The target is a GreA/GreB family elongation factor from the bacterium Ramlibacter, and the sequence used may be only one domain of it. Factors of this family bind RNA polymerase and help stalled transcription resume.

Target sequence: MQSFVPRPPGRIVTQTDYVHLTRLLREGGPELPGASEVELALREGVLLASSSVAPGVVTMGAQVFLVGDADEPPTQVTLVYPQDADSASGRISVLSPLGAGLFGLSVGETASWRAFGRVHSARIVSVLAKHANARGVAP

The binder is a nanobody of 112 residues, numbered here sequentially along the chain, as the target is.

Starting binder sequence: EVQLVESGGGLVQAGGSLRLSCVASGITISNDLMAWYRQPPGNERDWVATIFLDLLYYADSVKGRFTVSRDNAKNTLYLQMNSLEPEDTATYYCWDQNYNIWGQGTLVTVSS

This is the structural model for those sequences.
């Protein structure tokens, strides 16, 4: 049985993520499976300053705790740029199907993505967002 | 070196109880997503239970009978298994997702 999950009123995107992902998409082209979904999020999402984004929003660098169907093991992933991806450590590219399905969603929402010929889904139970304010450590 | 070592397995009669331990060395497990899996003879490894912070999740087949817990002072993950059934016979493994490492396993045999 395929469940239809209504889209939320839009993805939430920080100004920093908007700038960096817009550049990524223009430079890398849209050949990766999640590129068009991320492009849509950037175009139609709610753009906020990083200080205005609730802590439960999936931003770049966030650690996300996911719970799928009953009897599926929960998992934790970290949302990263493609060059930093490492599936063995749970670091997933934002341009992967799962990464694109998570980006800009919030705790309590369900992410959906297509992989291995079928649609997968998982509820976002916890998000540990990377702190937006960098420590002032001078070189 | 990072290492997980399970213990506490053995032979037990149906209806009995066992407590498995998984001692971690070389890492601190207190904030890691940790899980128990089991591999019945001749079968694939099946998920049993997961702990992350204060969140606990169980496979339907063990809910109400098994309890996962963690003792941060001893750097140890536990699985309390009650009301054991012959279907629970398997090698039990602990897993740390953050390091993607497994223990060697401890065999549990439940006789009828």
């Amino acid at each position: 049985m395929q469940s239809f999950v209504p889209r939320p009123p839009g993805r939430i995107v920080t100004q920093t993520d908007y700038v960096h992902l817009t550049r990524l998409l223009r430079e890398g082209g849209p050949e990766l499976p999640g590129a068009s979904e991320v492009e849509l999020a950037l175009r139609e999402g709610v753009l906020l300053a990083s200080s205005s984004v609730a802590p439960g929003v999936v931003t770049m660098g966030a650690q996300v705790f996911l719970v799928g169907d009953a009897d599926e093991p929960p998992t934790q992933v970290t949302l990263v740029y493609p060059q930093d991806a490492d599936s063995a450590s749970g670091r997933i590219s934002v341009l992967s199907p799962l990464g694109a399905g998570l980006f800009g969603l919030s705790v309590g929402e369900t992410a959906s993505w297509r992989a291995f010929g079928r649609v997968h889904s998982a509820r976002i139970v916890s998000v540990l967002a990377k702190h937006a304010n960098a420590r002032g450590v001078a070189p | 070196e990072v290492q997980l070592v399970e213990s506490g397995g053995g032979l037990v009669q149906a209806g009995g109880s066992l407590r498995l331990s998984c001692v971690a060395s070389g890492i601190t497990i207190s904030n890691d997503l940790m899980a128990w899996y089991r591999q019945p003879p001749g079968n694939e490894r099946d998920w049993v239970a997961t702990i992350f912070l204060d969140l606990l999740y169980y496979a339907d087949s063990v809910k109400g009978r098994f309890t996962v817990s963690r003792d941060n002072a001893k750097n140890t993950l536990y699985l309390q298994m009650n009301s054991l059934e012959p279907e629970d016979t398997a090698t039990y493994y602990c897993w740390d997702q953050n390091y993607n490492i497994w223990g060697q396993g401890t065999l549990v045999t439940v006789s009828s």

The site is a strand surface bordered by a loop. The strands present the target's Phe65, Val67, Thr75 and Gln76, a mix of greasy and polar side chains. The loop adds Asp71, Glu72, Pro73 and Pro74, so one edge is acidic and rich in proline. In the starting design, the binder's Leu33 (CDR1), Phe52, Leu55 and Tyr57 (CDR2) all met Phe65, while Gln97 (CDR3) hydrogen-bonded to Thr75 and to the backbone of Gln76. From the framework, Trp47 covered the loop, and the backbone of Asp60 hydrogen-bonded to Asp71.

All structures and outcomes here are computed, not measured: each effect reflects how a model judged the predicted interface.

## Candidate 1: CDR3, positions 97 and 98

The substitutions were glutamine 97 to asparagine and asparagine 98 to aspartate. Together they brought a large predicted loss, and the starting design remained the best design so far. Gln97 had held Thr75 and the backbone of Gln76, whereas Asn98 had no steady contact. The new complex was not predicted with confidence. Asparagine keeps the amide but is shorter, so it may not reach as well; the added negative charge at 98 could also have contributed.

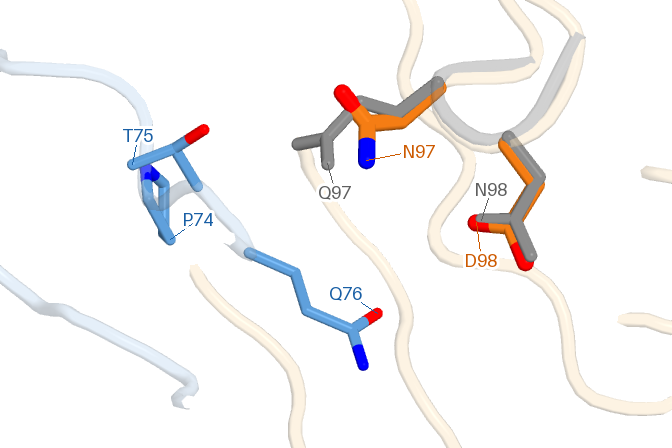
Glutamine 97 to asparagine and asparagine 98 to aspartate, laid onto the earlier pose near target Pro74, Thr75 and Gln76, with old side chains gray, new ones orange and the target blue. Here and below, any dashes link polar atoms that lie close in one sampled model; only those that persist from model to model count as bonds in the text.

## Candidate 2: CDR3, position 100

Asparagine 100 to leucine was a single substitution, with a large predicted loss; it was not kept. Asn100 had made only slight contact with the target's Ala88, and no reliable placement emerged for Leu100. Since both leucine and alanine are nonpolar, the contacts do not explain the size of the drop.

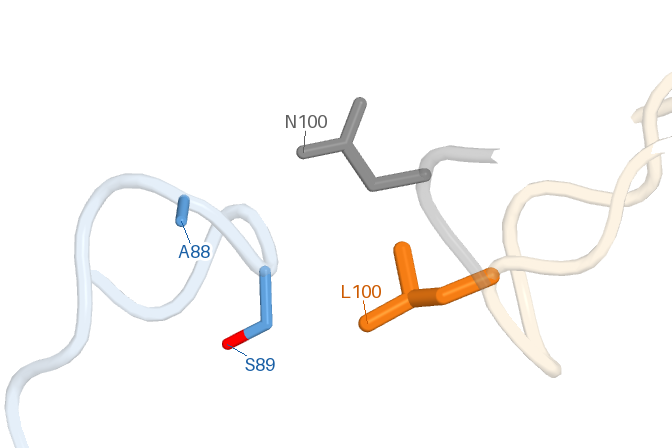
Asparagine 100 to leucine, near target Ala88 and Ser89.

## Candidate 3: CDR2, position 59

Here alanine 59 became asparagine. The result was a predicted loss, and alanine stayed. This small residue at the end of CDR2 had just grazed the target's Asp71. With asparagine there, the model no longer settled on a trustworthy interface, perhaps because the larger side chain was harder to fit.

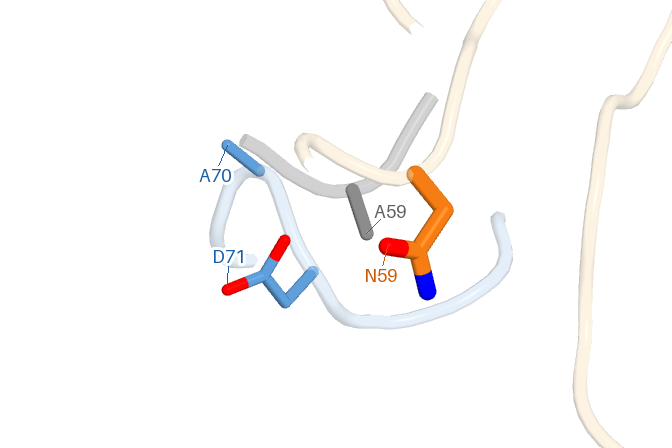
Alanine 59 to asparagine, near target Ala70 and Asp71.

## Candidate 4: CDR2, positions 52 and 57

Two substitutions were made together: phenylalanine 52 to histidine and tyrosine 57 to glycine. A large predicted loss followed, so neither was carried forward. Phe52 had lain against Phe65 and Gln76, and Tyr57 against Phe65, Val67 and Pro74. The predicted complex became uncertain. Swapping one aromatic ring for a more polar one and removing another altogether probably cost nonpolar contact, though the two effects cannot be separated.

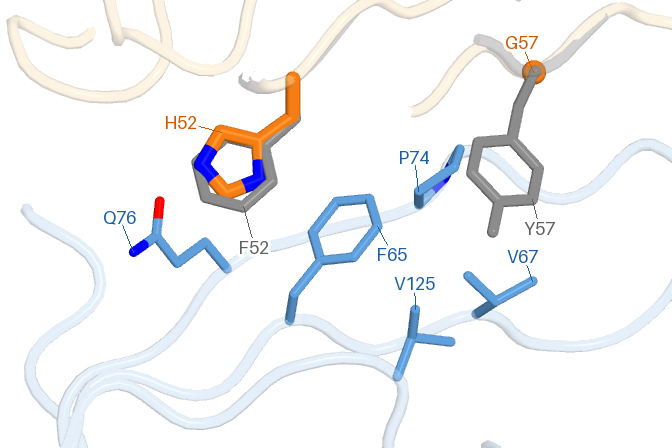
Phenylalanine 52 to histidine and tyrosine 57 to glycine, laid onto the earlier pose near target Phe65, Val67, Pro74, Gln76 and Val125.

## Candidate 5: CDR3, position 98

Asparagine 98 to phenylalanine made next to no predicted difference, and the best design so far was left unchanged. Asn98 had no lasting partner on the target. Phe98 did find one, resting against Arg135, yet that new contact brought no predicted gain. Added contact area is evidently not always rewarded.

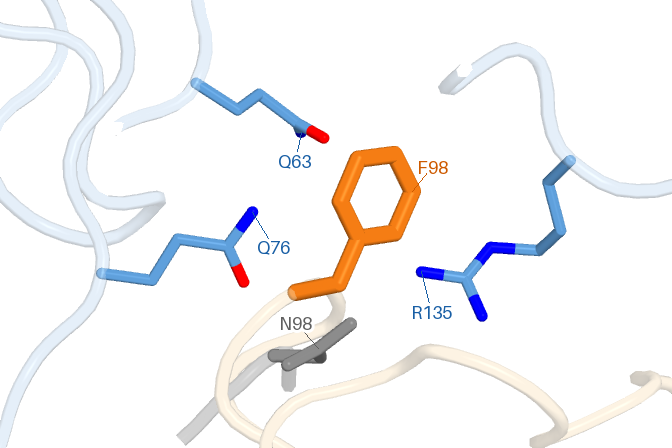
Asparagine 98 to phenylalanine, near target Gln63, Gln76 and Arg135.

## Candidate 6: CDR1, position 33

With leucine 33 changed to histidine, the outcome was a predicted loss, and leucine was retained. Leu33 had nestled against Phe65, Thr75 and Gln76. His33 gave no dependable interface in its place. Histidine is more polar, which may suit the neighborhood of Phe65 less well.

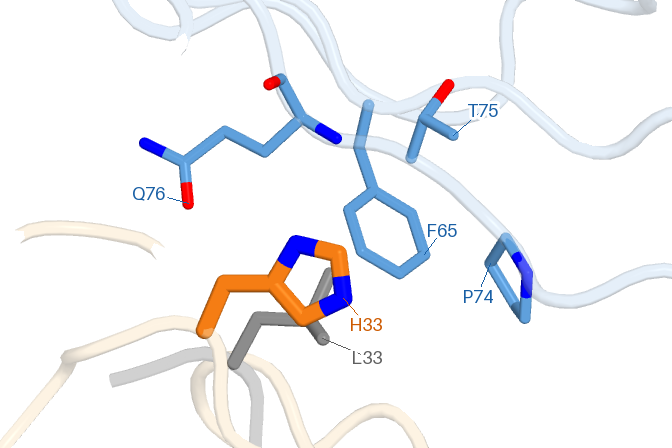
Leucine 33 to histidine, near target Phe65, Pro74, Thr75 and Gln76.

## Candidate 7: one position in each CDR

This candidate combined leucine 33 to methionine, leucine 55 to arginine and asparagine 100 to phenylalanine. It suffered a large predicted loss and was set aside. Leu33 had touched Phe65, Thr75 and Gln76, Leu55 had covered Phe65, and Asn100 had lightly met Ala88. None of the replacements could be placed with confidence. A charged arginine facing Phe65 is a plausible contributor, but the three changes were never separated.

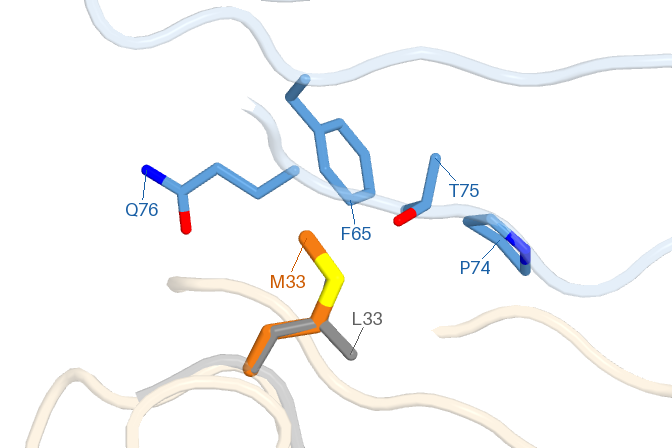
Leucine 33 to methionine, laid onto the earlier pose near target Phe65, Pro74, Thr75 and Gln76.

## Candidate 8: CDR2, position 50

Threonine 50 to tyrosine, tested alone, gave a large predicted loss, so threonine remained. Thr50 is a modest side chain that sat against the target's Pro74. The version with Tyr50 lacked a credible predicted interface. Tyrosine is much bulkier, and there may be too little room for it.

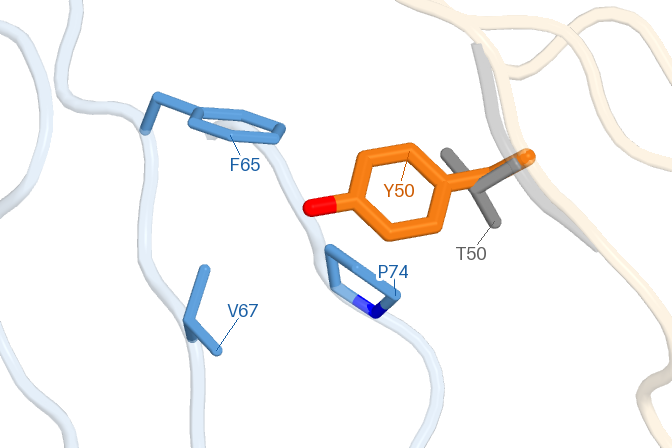
Threonine 50 to tyrosine, laid onto the earlier pose near target Phe65, Val67 and Pro74.

## Candidate 9: CDR3, position 97

Glutamine 97 was replaced by leucine. Again the predicted loss was large, and glutamine was kept. Its side chain had hydrogen-bonded to Thr75 and the Gln76 backbone. Leucine cannot form such bonds with its side chain, a likely reason why the model lost confidence in the complex.

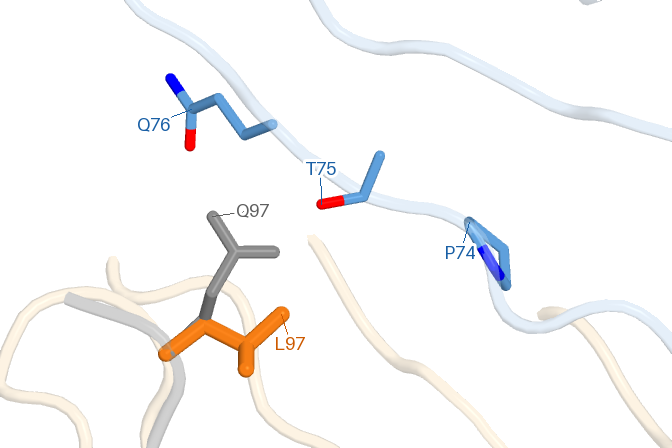
Glutamine 97 to leucine, laid onto the earlier pose near target Pro74, Thr75 and Gln76.

## Candidate 10: CDR2, position 57

Tyrosine 57 to asparagine, this time without a partner, produced a large predicted loss. Tyrosine stayed in place. It had spanned Phe65, Val67 and Pro74, and the predicted pose was no longer reliable with Asn57. Asparagine is smaller, more polar and has no ring, so it probably covers this nonpolar patch poorly.

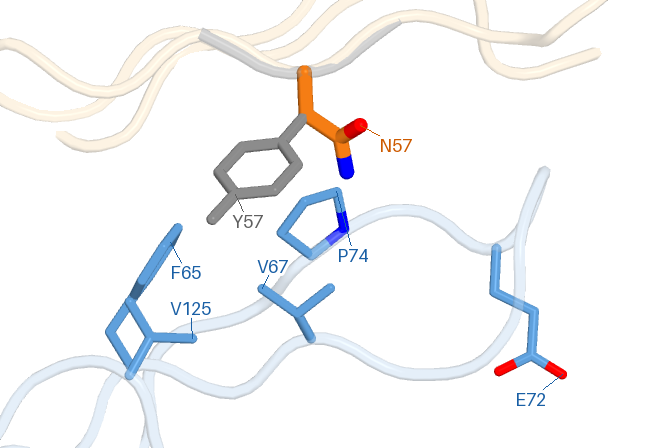
Tyrosine 57 to asparagine, laid onto the earlier pose near target Phe65, Val67, Glu72, Pro74 and Val125.

## Candidate 11: positions 55 and 97

Leucine 55 to valine was paired with glutamine 97 to glutamate. The pair showed a large predicted loss, and both original residues were retained. Leu55 had rested on Phe65, and Gln97 had bonded to Thr75 and the Gln76 backbone. No convincing interface survived. Glutamate brings a negative charge where a neutral amide had fitted, which may matter, but valine's share is unknown.

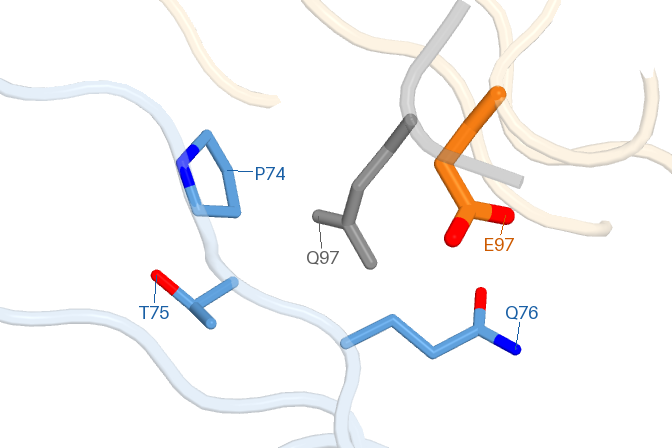
Glutamine 97 to glutamate, near target Pro74, Thr75 and Gln76.

## Candidate 12: CDR3, position 100

Asparagine 100 to aspartate led to a predicted loss and was dropped. The original residue had only brushed Ala88, and Asp100 had no well-defined position in the prediction. A negative charge gains little beside a nonpolar alanine, though so slight a contact cannot fully account for the result.

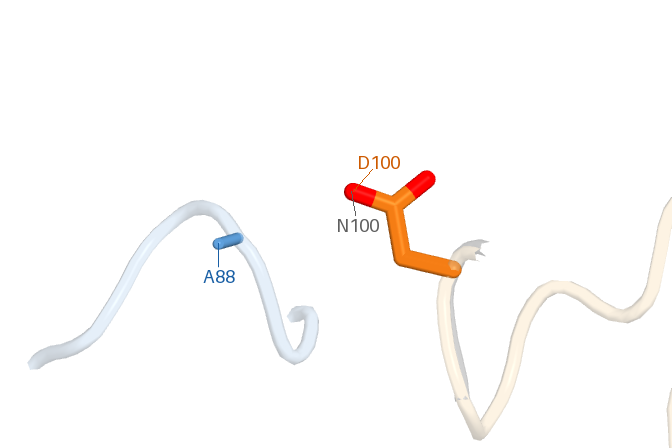
Asparagine 100 to aspartate, laid onto the earlier pose near target Ala88.

## Candidate 13: positions 33 and 52

Leucine 33 to isoleucine came with phenylalanine 52 to glutamine. The outcome was a large predicted loss, leaving the best design so far as it was. Both original residues had leaned on Phe65 and Gln76, with Leu33 also meeting Thr75. The new pair yielded no firm prediction. Polar glutamine is a poorer match for Phe65 than phenylalanine was, but isoleucine's part cannot be ruled out.

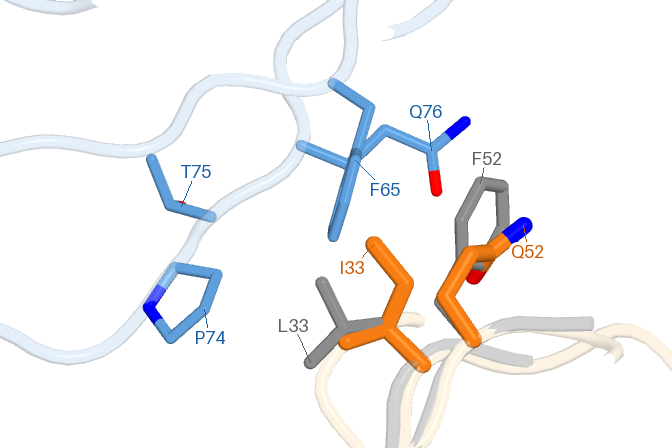
Leucine 33 to isoleucine and phenylalanine 52 to glutamine, laid onto the earlier pose near target Phe65, Pro74, Thr75 and Gln76.

## Candidate 14: CDR3, positions 99 and 100

Tyrosine 99 to alanine and asparagine 100 to tyrosine gave a predicted gain. Both were carried forward in a new best design so far. Position 99 had no steady contact before or after. At position 100, a faint touch on Ala88 became fuller packing, which may have helped. Because the substitutions came together, neither can claim the gain.

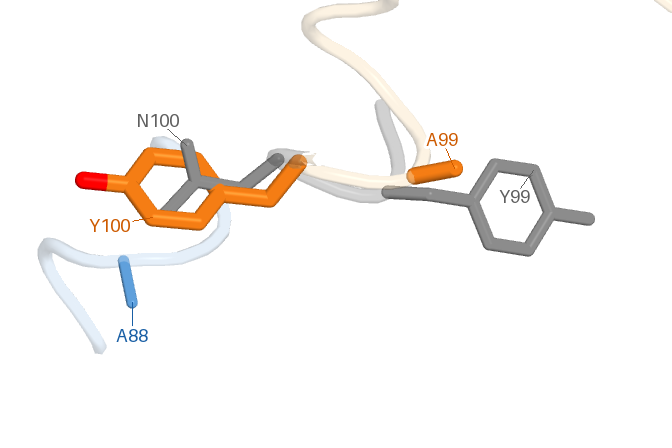
Tyrosine 99 to alanine and asparagine 100 to tyrosine, near target Ala88.

## Candidate 15: positions 33, 57 and 59

Three substitutions were combined: leucine 33 to asparagine, tyrosine 57 to tryptophan and alanine 59 to arginine. They resulted in a large predicted loss, and none was kept. Leu33 and Tyr57 had both met Phe65, while Ala59 sat at the edge of Asp71. The modelled complex was not trustworthy. Arginine's charge is opposite to that of Asp71, yet this did not rescue the combination; polar Asn33 may have weakened the nonpolar contacts.

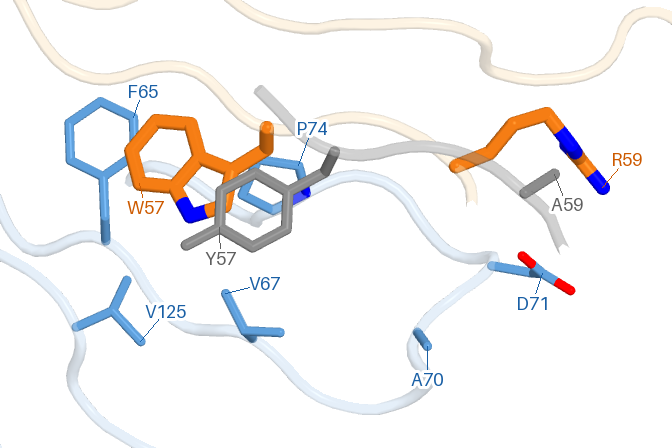
Tyrosine 57 to tryptophan and alanine 59 to arginine, near target Phe65, Val67, Ala70, Asp71, Pro74 and Val125.

## Candidate 16: CDR2, position 55

Leucine 55 to phenylalanine, a single substitution, earned a predicted gain and joined the best design so far. Leu55 had contacted only Phe65. Phe55 kept that contact and added Val125 and Ser126. The larger aromatic side chain probably covers more of this largely nonpolar patch.

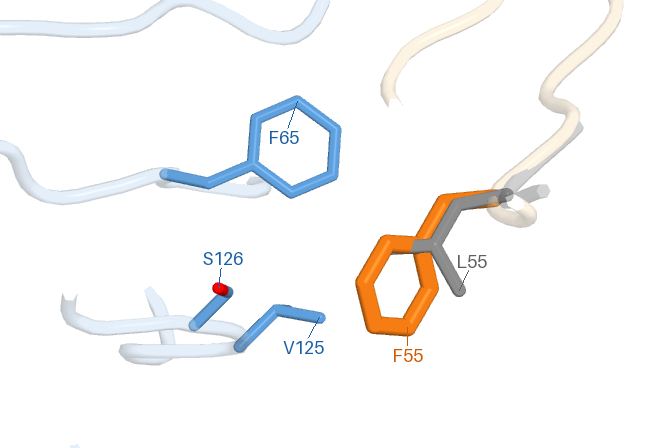
Leucine 55 to phenylalanine, near target Phe65, Val125 and Ser126.

## Candidate 17: CDR2, positions 50, 52 and 55

The substitutions were threonine 50 to isoleucine, phenylalanine 52 to asparagine and phenylalanine 55 to tyrosine. A large predicted loss resulted, and all three were discarded. Before, Thr50 had met Pro74, Phe52 had met Phe65 and Gln76, and Phe55 had met Phe65, Val125 and Ser126. Afterward, confidence in the interface was gone. Polar Asn52 opposite Phe65 may be part of the reason, but the effects remain entangled.

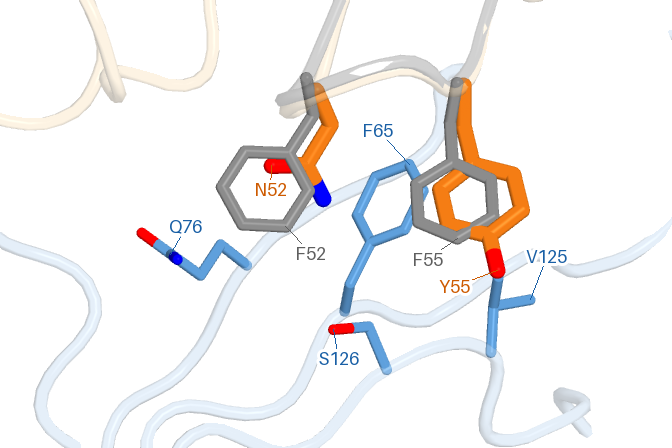
Phenylalanine 55 to tyrosine and phenylalanine 52 to asparagine, laid onto the earlier pose near target Phe65, Gln76, Val125 and Ser126.

## Candidate 18: positions 52, 53 and 100

Phenylalanine 52 to leucine, leucine 53 to tyrosine and tyrosine 100 to asparagine were introduced together. They delivered a predicted gain, and all three were carried forward. Leu52 kept Phe65 but gave up Gln76. Position 53 went from a glancing touch on Ser126 to packing against Leu128. Asn100 returned to a light touch on Ala88, and a hydrogen bond from the binder's Asn98 to Gln76 was lost. The new contact with Leu128 may have outweighed these losses, but no single substitution can be credited.

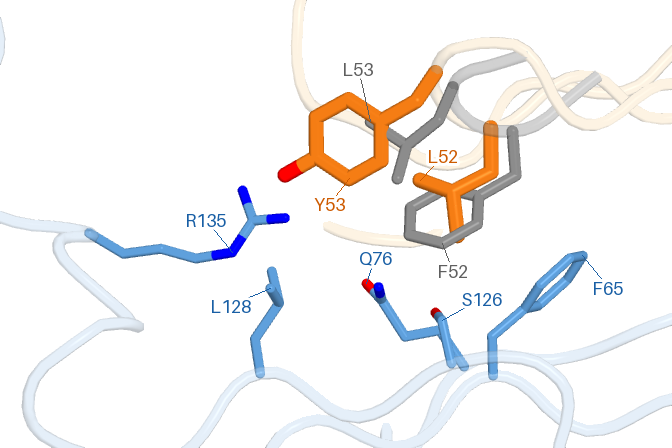
Phenylalanine 52 to leucine and leucine 53 to tyrosine, near target Phe65, Gln76, Ser126, Leu128 and Arg135.

## The final design

This last candidate was the best overall, with a large predicted gain over the starting design and a confidently predicted interface. It differs from the start by leucine 52, tyrosine 53, phenylalanine 55 and alanine 99; position 100 is asparagine once more.

Final binder sequence: EVQLVESGGGLVQAGGSLRLSCVASGITISNDLMAWYRQPPGNERDWVATILYDFLYYADSVKGRFTVSRDNAKNTLYLQMNSLEPEDTATYYCWDQNANIWGQGTLVTVSS

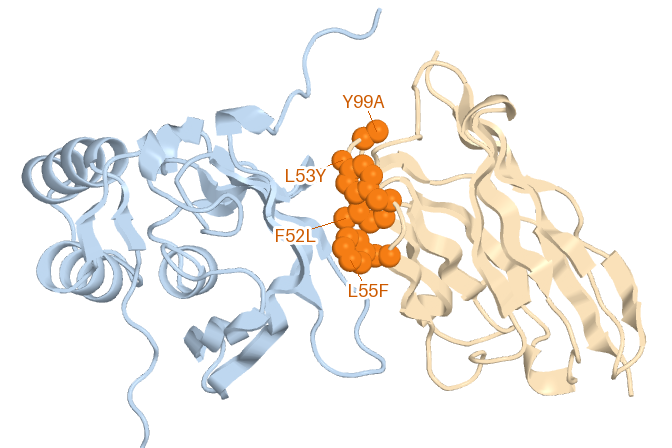
The whole final complex, with the target pale blue, the binder pale orange and the side chains that differ from the start shown as orange spheres.

## What this target wants from a binder

The predictions favor a nonpolar CDR2 surface over Phe65 and its neighbors. Position 55 offers the clearest lesson: phenylalanine alone improved on leucine by reaching Val125 and Ser126. Position 52 seems to need a nonpolar side chain, since phenylalanine and leucine both appeared in good designs while histidine, glutamine and asparagine appeared only in losing combinations. Tyrosine 53, meeting Leu128, is promising but was never tested alone.

Tyrosine 57 is best kept: asparagine alone was costly, and glycine and tryptophan fell in losing combinations. Leucine also looks preferable at 33, where histidine alone did worse and methionine, isoleucine and asparagine fared badly in company.

Glutamine 97 calls for a neutral side chain that can hydrogen-bond to Thr75 and the Gln76 backbone. Leucine failed alone, and asparagine and glutamate failed in pairs. Near the loop, the predictions favor small residues: threonine at 50 over tyrosine, and alanine at 59 over asparagine. Trp47 and Asp60 were never varied, so their contacts with the loop remain untested.

Position 100 is harder to read. Leucine and aspartate each lost ground alone, yet both tyrosine and asparagine featured in improved designs. The main things to avoid are polar or charged replacements facing Phe65, loss of the glutamine at 97, and bulk at 50. A new contact is no guarantee either, as phenylalanine 98 showed.